The starting design was an antibody Fv lying across a helical face and the neighbouring strands of its target, a DUF1330 domain-containing protein from Pseudomonadota.

The target sequence: MTAYLIVYRETPVTDPEAIAEYSRRNQENAPASQAQFSVVPRVVYGKAEGLEGPTPDGVVMLEFPTVEAARGWYESEAYQQAIPFRLKAAKWRVVLVEGLG

The starting heavy and light chains: VH: QVQLVESGGGVVQPGRSLRLSCASSGFTFSLSFFHWVRQPPGKGLEWVAFILSKSSKKYYSDSVKGRFTISRDNSKNTVYLQMNSLRAEDTALYYCARVSDYGFFFFNIDYWGQGTLVTVSS VL: EIVLTQSPSSLSASVQDRVTITCRASQVINFFLAWFQQKPGKAPKLLIYAARFLQSGVPSRFRGSGSGTDFTLTISSLQPEDFATYYCQQFLLDKYTFGGGTKVDIK

Backbone model:
Amino acid sequence: MTAYLIVYRETPVTDPEAIAEYSRRNQENAPASQAQFSVVPRVVYGKAEGLEGPTPDGVVMLEFPTVEAARGWYESEAYQQAIPFRLKAAKWRVVLVEGLG
Amino acid sequence: QVQLVESGGGVVQPGRSLRLSCASSGFTFSLSFFHWVRQPPGKGLEWVAFILSKSSKKYYSDSVKGRFTISRDNSKNTVYLQMNSLRAEDTALYYCARVSDYGFFFFNIDYWGQGTLVTVSS
Amino acid sequence: EIVLTQSPSSLSASVQDRVTITCRASQVINFFLAWFQQKPGKAPKLLIYAARFLQSGVPSRFRGSGSGTDFTLTISSLQPEDFATYYCQQFLLDKYTFGGGTKVDIK
Repeated sequence: MTAYLIVYRETPVTDPEAIAEYSRRNQENAPASQAQFSVVPRVVYGKAEGLEGPTPDGVVMLEFPTVEAARGWYESEAYQQAIPFRLKAAKWRVVLVEGLG
Repeated sequence: QVQLVESGGGVVQPGRSLRLSCASSGFTFSLSFFHWVRQPPGKGLEWVAFILSKSSKKYYSDSVKGRFTISRDNSKNTVYLQMNSLRAEDTALYYCARVSDYGFFFFNIDYWGQGTLVTVSS
Repeated sequence: EIVLTQSPSSLSASVQDRVTITCRASQVINFFLAWFQQKPGKAPKLLIYAARFLQSGVPSRFRGSGSGTDFTLTISSLQPEDFATYYCQQFLLDKYTFGGGTKVDIK
């Protein structure tokens, strides 16, 4: 079953150097992540409109071939080491959701 | 509205120094990153330097490393480029450019100033 | 240092033409590439980020594609306001480089 990992940045960035380090680490890790987990970015901070409730500051949506691949990517050592920089920079909501497939 | 205004350009002899300023308004300066990018007359764009929001992290192109220093004063909402040991090949229009979109993978330059012209000739 | 080679260096086209510009990187940069438009006497403007995503406010006739080392900017139906110079730009590992530019002139 196709799976999606949806990352909501709920607030503006208040620590831009922390988010820069998160981004740099994601740049370094991207080839391995694509090779191991088949991750496909589908939304990367495209313009968003809050139709109900507050508009998130940004949205990333990543597609994976399976829930196992999505969870594996999130739990990977490389991504887990990047998370503290992301958490320092803003408030977040991250959801793993199974697609119809 | 976002404004970036470069100043300090002019005509100088080789070996001399010049300091460029980039005054900014219309956004939260302390949360933004900045580039200097130059364009020799009739030629393409060339990256010069980059500074993060805290002035401790700075990056330079190989063509200017050791001669140029980027800096910022958050109290004055201003970015500087100190250019020492100027050479004829440093002749260019110098742009200040803002980074505001902090993405998952990258940083976008989303606003450029008008540029200030530096001419290095004897 | 990563070198970006754009081709062609210039081209002539008519309104409504499909225009294709290429950018080749000297080493793998995945999709960490942007495209800028610059009109004479004006500062550059961001068109495409991350190789393929349109910047807000950019018309949908602009399309970016490619990954790794070979990248393409396509204008599906050239408009009078699209006559400009186009630059690719990469930002791998906190270093930035621009391509040499591609000038698009009216035929």

Numbering runs sequentially along each chain. The first two heavy-chain loops covered target Pro16, Glu17 and Ala20, while the third set Phe104 among target Tyr22, Asn26, Val60, Leu62 and Trp73. The light chain reached from target Gln27 to Val44. Every structure and outcome here was computed, with no experimental confirmation. Each mutant was built on the best design so far, its parent.

We begin with serine in place of light-chain Asn30 and phenylalanine in place of light-chain Leu92. Benchmarked against the parent, this mutant ranked higher for predicted binding, and both mutations were kept. Ser30 gave up packing on target Pro31, while Phe92 only grazed Gln27 and Pro31. The gain may have been indirect, since heavy-chain Lys57 formed a salt bridge with target Glu21 and light-chain Leu93 settled against Gln27.

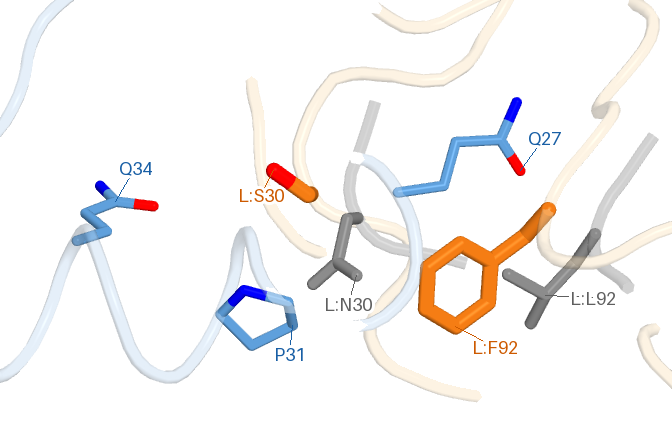
Light-chain Ser30 and Phe92 near target Gln27, Pro31 and Gln34, with old side chains gray, new ones orange and target residues blue. Each close-up shows one of several predicted models, with close polar atoms joined by dashes; some don't hold up in repeat predictions, and the text doesn't count them.

The mutant with methionine in place of heavy-chain Phe34 and threonine in place of heavy-chain Phe106 was predicted to bind better, and became the parent. Position 34 made no steady target contact either way, and Thr106 largely released target Val44. Heavy-chain Phe105 gained target Pro41 and Phe33 gained Glu17, though Ser53 lost a hydrogen bond there. Perhaps less bulk let the neighbours settle.

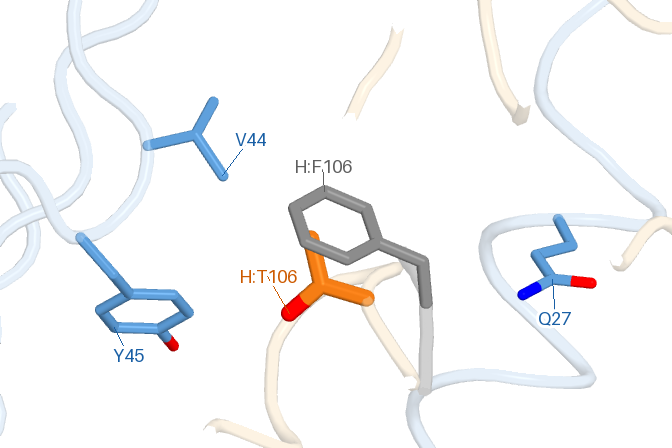
Threonine in place of heavy-chain Phe106, near target Gln27, Val44 and Tyr45.

With leucine in place of heavy-chain Asp101 and tyrosine in place of light-chain Phe53, the binder matched the parent in predicted affinity, so the parent stayed. Tyr53 hydrogen-bonded to target Val44's backbone and reached Gly46, but left Arg42 and Val43. Leu101 remained peripheral, and heavy-chain Tyr102 lost its hold on target Arg9, Val13 and Pro16. Gains and losses apparently cancelled.

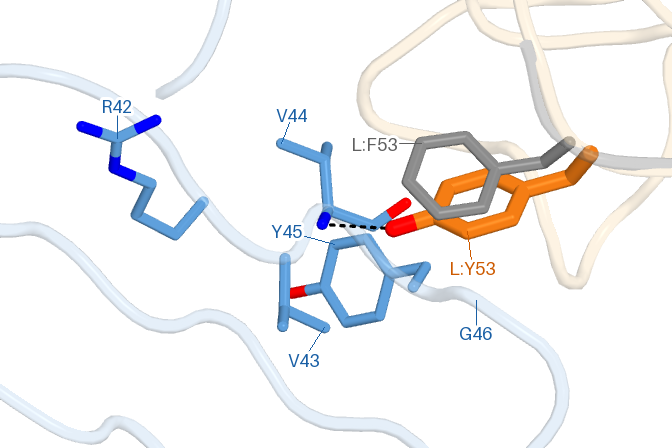
Tyrosine in place of light-chain Phe53 along target Arg42 to Gly46, with the old binder laid onto the new pose.

Leucine in place of both light-chain Phe53 and Phe92 yielded a looser predicted binder, which was dropped. Phe53 had spanned target Arg42, Val43 and Val44, whereas leucine covered only Val44. Position 92, by now packed against target Gln27, merely brushed it as leucine. Either lost ring could have been responsible.

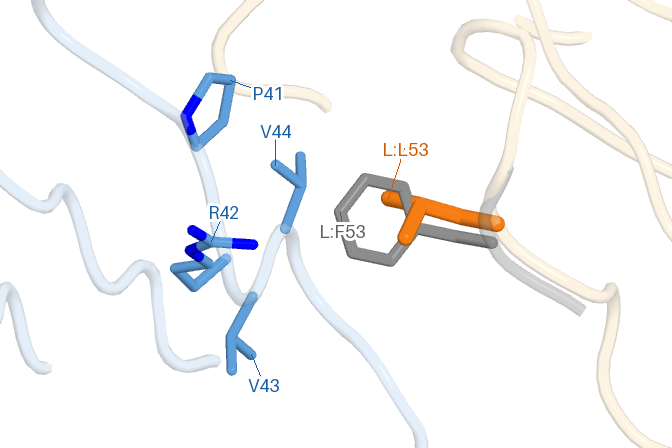
Leucine in place of light-chain Phe53, beside target Pro41 to Val44.

Arginine in place of both heavy-chain Lys54 and Gly103 ranked below the parent for predicted binding and was discarded. Arg54 added salt bridges to target Asp15 and Glu17, and Arg103 lay against Tyr45. But heavy-chain Phe104 lost target Asn26 and Leu62. A long side chain replacing glycine may have unseated its neighbour.

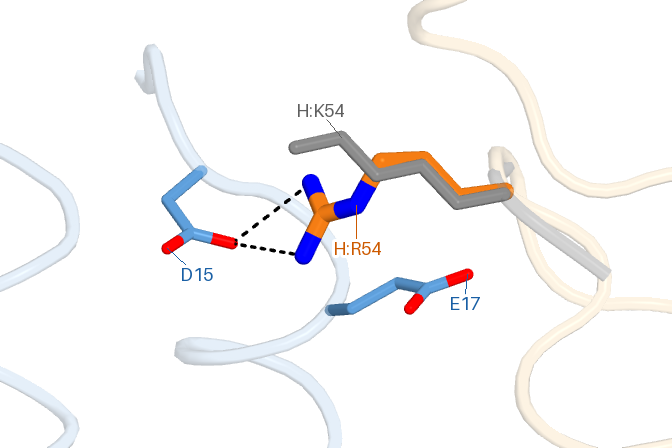
Arginine in place of heavy-chain Lys54, with target Asp15 and Glu17.

The mutant with tyrosine in place of heavy-chain Phe33 was expected to bind about as well, and was not adopted. Tyrosine hydrogen-bonded to target Pro16's backbone but surrendered packing on Glu17 and Ala20, while heavy-chain Leu52 took over Ala20. It looked like an even trade.

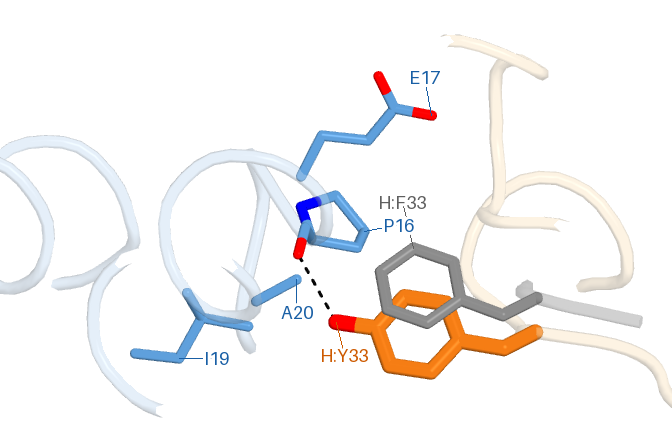
Tyrosine in place of heavy-chain Phe33, near target Pro16, Glu17 and Ala20.

A binder with tyrosine in place of heavy-chain Leu52 and aspartate in place of light-chain Phe31 equalled the parent in the model, and the parent stood. Tyr52 extended its packing from target Glu17 to Ala20. Asp31 scarcely reached target Pro41, where the ring had rested, and light-chain Tyr49 lost its packing on Val44. One chain may have compensated for the other.

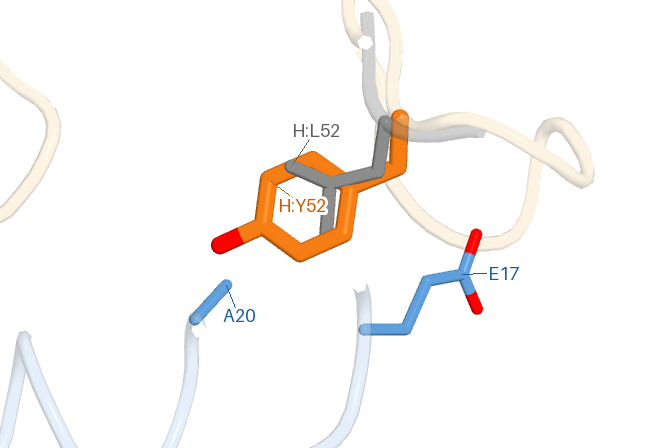
Tyrosine in place of heavy-chain Leu52, with target Glu17 and Ala20.

Asparagine in place of light-chain Phe91 gave equivalent predicted affinity and was not retained. The ring had only skimmed target Gln27, so there was probably little to lose, and a new backbone hydrogen bond to Gln27 brought no evident benefit.

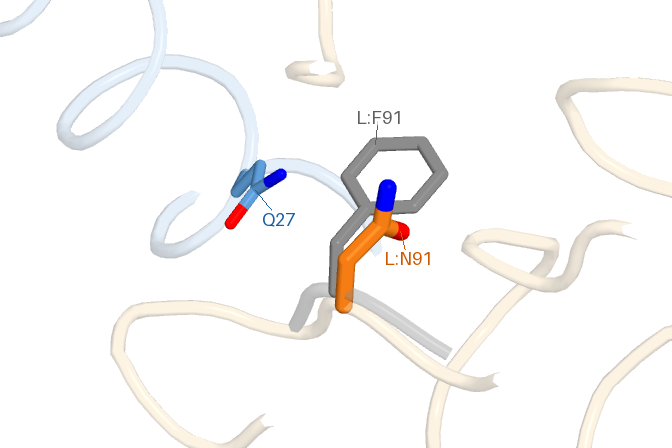
Asparagine in place of light-chain Phe91, beside target Gln27.

Against the parent, glutamate in place of heavy-chain Phe107 ranked higher for predicted binding, and was carried forward. Phenylalanine had rested on target Ala20 and Ser23, which glutamate hardly touched, and heavy-chain Tyr102 lost target Val13. The contacts did not explain this gain.

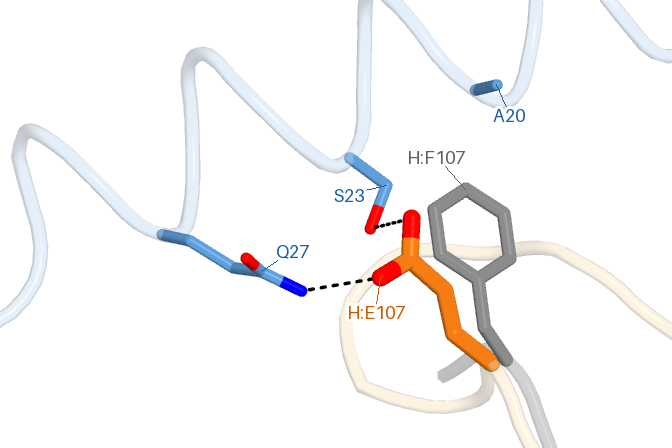
Glutamate in place of heavy-chain Phe107, near target Ala20, Ser23 and Gln27.

The mutant with tyrosine in place of heavy-chain Phe33 and proline in place of light-chain Phe32 was predicted to bind worse, and was set aside. Tyr33 repeated its earlier trade. Pro32 lost the ring's contacts with target Gln27 and Ala30, and light-chain Leu93 stopped packing on Gln27. Since tyrosine alone had been neutral, proline was the likelier cause.

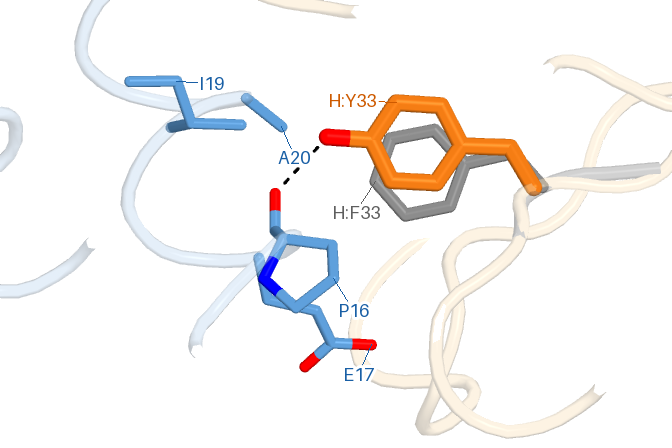
Tyrosine in place of heavy-chain Phe33, by target Pro16, Glu17, Ile19 and Ala20.

Carrying methionine in place of heavy-chain Leu31 and tryptophan in place of heavy-chain Phe105, the binder matched the parent's computed affinity without replacing it. Met31 kept target Pro16 and added Thr14, while Trp105 kept Pro41 but lost Val44. The light chain gained contacts with target Pro31 and Gln34, to no apparent net advantage.

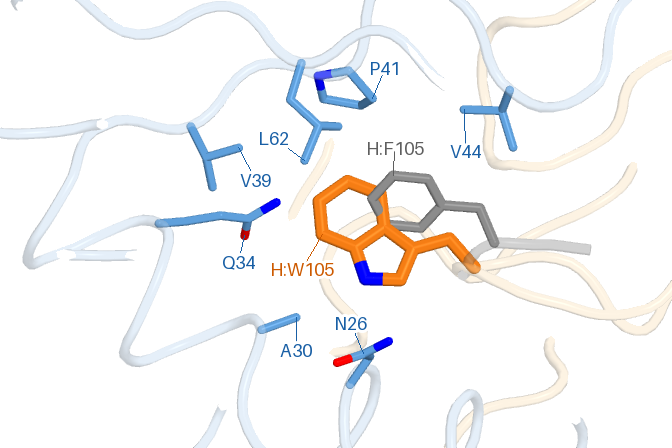
Tryptophan in place of heavy-chain Phe105, near target Pro41, Val44 and Leu62.

Isoleucine in place of heavy-chain Asp101, with leucine in place of heavy-chain Tyr102, produced a looser modelled binder and was not kept. Ile101, previously peripheral as aspartate, took over target Ile19 from the tyrosine. Leu102 kept the backbone hydrogen bond to target Arg9 and both bonded and packed with Tyr45. This arrangement may have fitted less well, though the contacts did not show why.

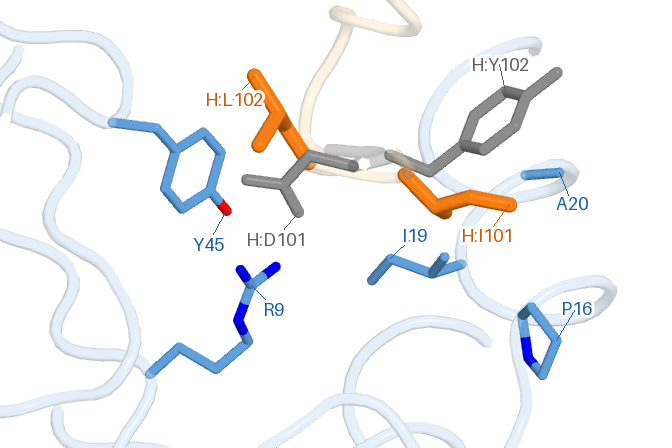
Heavy-chain Ile101 and Leu102 in place of aspartate and tyrosine, near target Arg9, Ile19 and Tyr45.

Tyrosine in place of heavy-chain Phe33, with tryptophan in place of heavy-chain Phe105, ranked level with the parent for predicted binding, so nothing changed. Tyr33 lost target Glu17 but hydrogen-bonded to the backbones of Pro16 and Ala20. Trp105 held target Pro41 and exchanged Val44 for Leu62. Both positions seemed to accept another aromatic ring.

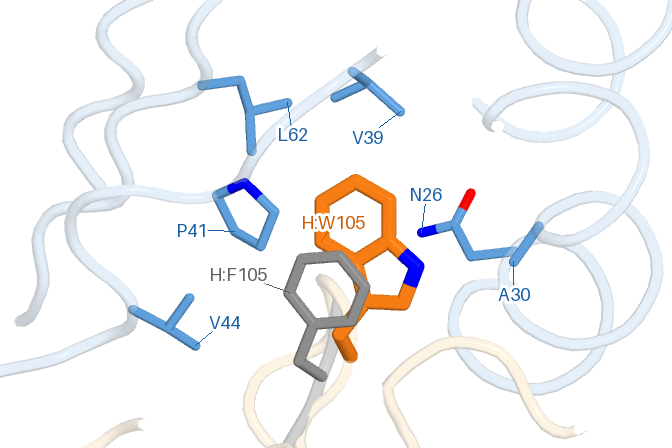
Tryptophan in place of heavy-chain Phe105, with target Asn26, Pro41, Val44 and Leu62.

The mutant with asparagine in place of both heavy-chain Tyr102 and light-chain Phe31 was predicted to bind far worse, and was dropped. Asn102 lay against target Tyr45, abandoning Ile19 and the backbone bond to Arg9. Asn31 lost most of its contact with target Pro41. Aspartate had been tolerated at 31 in another pairing, so suspicion fell mainly on position 102.

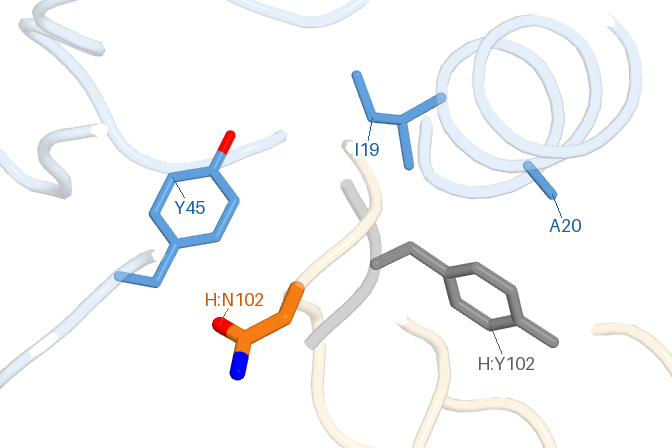
Asparagine in place of heavy-chain Tyr102, near target Ile19, Ala20 and Tyr45.

With proline in place of light-chain Phe32 as its only mutation, the binder underperformed the parent in the prediction and was discarded. Proline still met target Gln27 but not Ala30. Light-chain Leu93 lost its packing on Gln27, and heavy-chain Phe105 lost target Pro41. The ring probably both covered the helix and supported nearby residues.

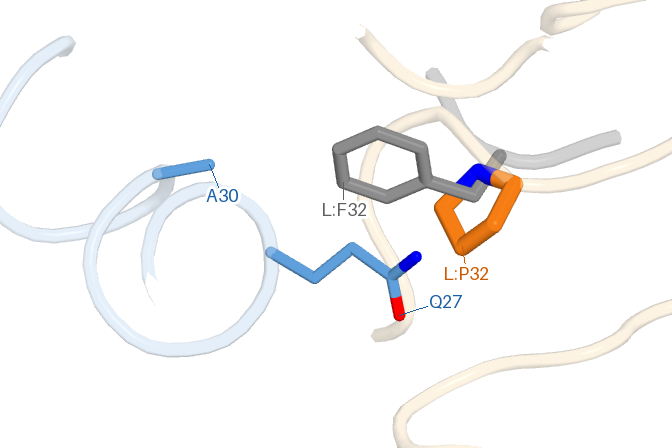
Proline in place of light-chain Phe32, with target Gln27 and Ala30.

Leucine in place of both heavy-chain Phe104 and light-chain Phe53 yielded a weaker predicted binder, and the parent remained. Leu104 still contacted target Tyr22, Asn26, Leu62 and Trp73, though it may have filled that largely hydrophobic pocket less fully. Leu53 again retreated to target Val44 alone, losing Pro41 through Val43. Their separate costs could not be resolved.

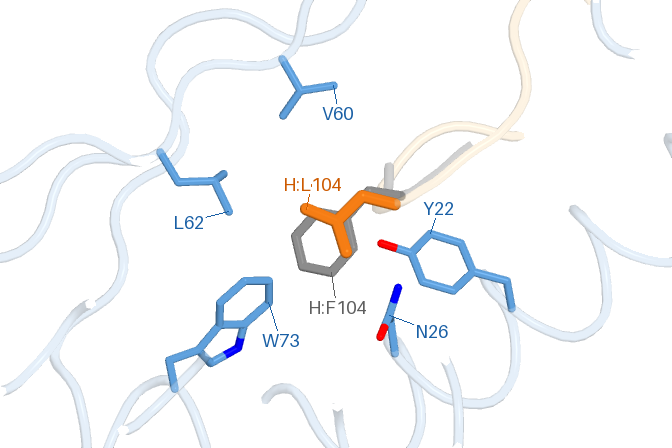
Leucine in place of heavy-chain Phe104, among target Tyr22, Asn26, Val60, Leu62 and Trp73.

Glutamate in place of heavy-chain Leu31, with glutamine in place of light-chain Phe32, ranked far below the parent for predicted binding and was not kept. Glu31 still lay on target Pro16, but put a negative charge on a nonpolar ring flanked by Asp15 and Glu17. Gln32, like proline, lost target Ala30, and light-chain Leu93 again stopped packing on Gln27. Both mutations plausibly contributed.

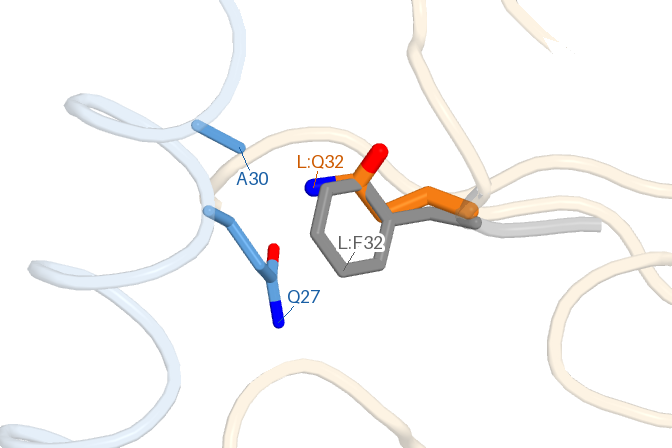
Glutamine in place of light-chain Phe32, with target Gln27 and Ala30.

The best design therefore carried light-chain Ser30 and Phe92 with heavy-chain Met34, Thr106 and Glu107. It was predicted to bind far better than the start, with a confidently modelled interface.

Its sequences: VH: QVQLVESGGGVVQPGRSLRLSCASSGFTFSLSFMHWVRQPPGKGLEWVAFILSKSSKKYYSDSVKGRFTISRDNSKNTVYLQMNSLRAEDTALYYCARVSDYGFFTENIDYWGQGTLVTVSS VL: EIVLTQSPSSLSASVQDRVTITCRASQVISFFLAWFQQKPGKAPKLLIYAARFLQSGVPSRFRGSGSGTDFTLTISSLQPEDFATYYCQQFFLDKYTFGGGTKVDIK

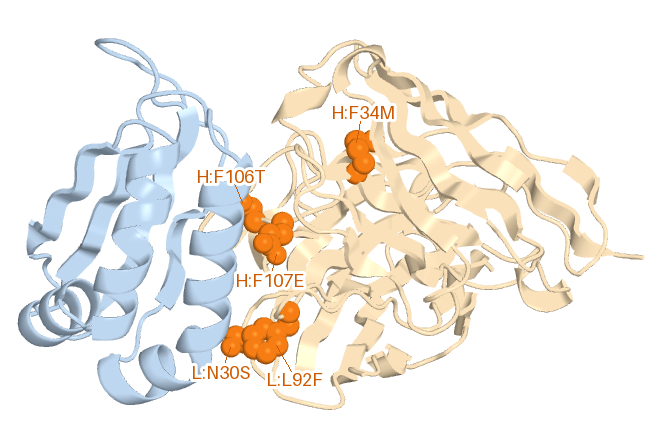
The final complex, with the target pale blue, the binder pale orange and side chains that differ from the start as orange spheres.

So what did this target want? The predictions favored aromatic rings at heavy-chain 104, in the pocket by target Tyr22, Leu62 and Trp73, and at heavy-chain 102, against Ile19. They also favored rings at light-chain 32, over target Gln27 and Ala30, at light-chain 53, along Pro41 to Val44, and possibly at light-chain 92, by Gln27. Of these, only position 32 was tested alone. Heavy-chain 33 and 105 accepted alternative rings, heavy-chain 31 suited a nonpolar side chain on target Pro16, and the second heavy-chain loop supplied hydrogen bonds to Glu17.

Not every ring was needed, as the predictions preferred glutamate at heavy-chain 107 and, in a paired change, threonine at 106. They argued against shrinking the central rings or replacing them with small polar groups and, less certainly, against bulk at heavy-chain Gly103 or an acid beside target Pro16. Extra hydrogen bonds and salt bridges generally brought no predicted gain when those central contacts were given up.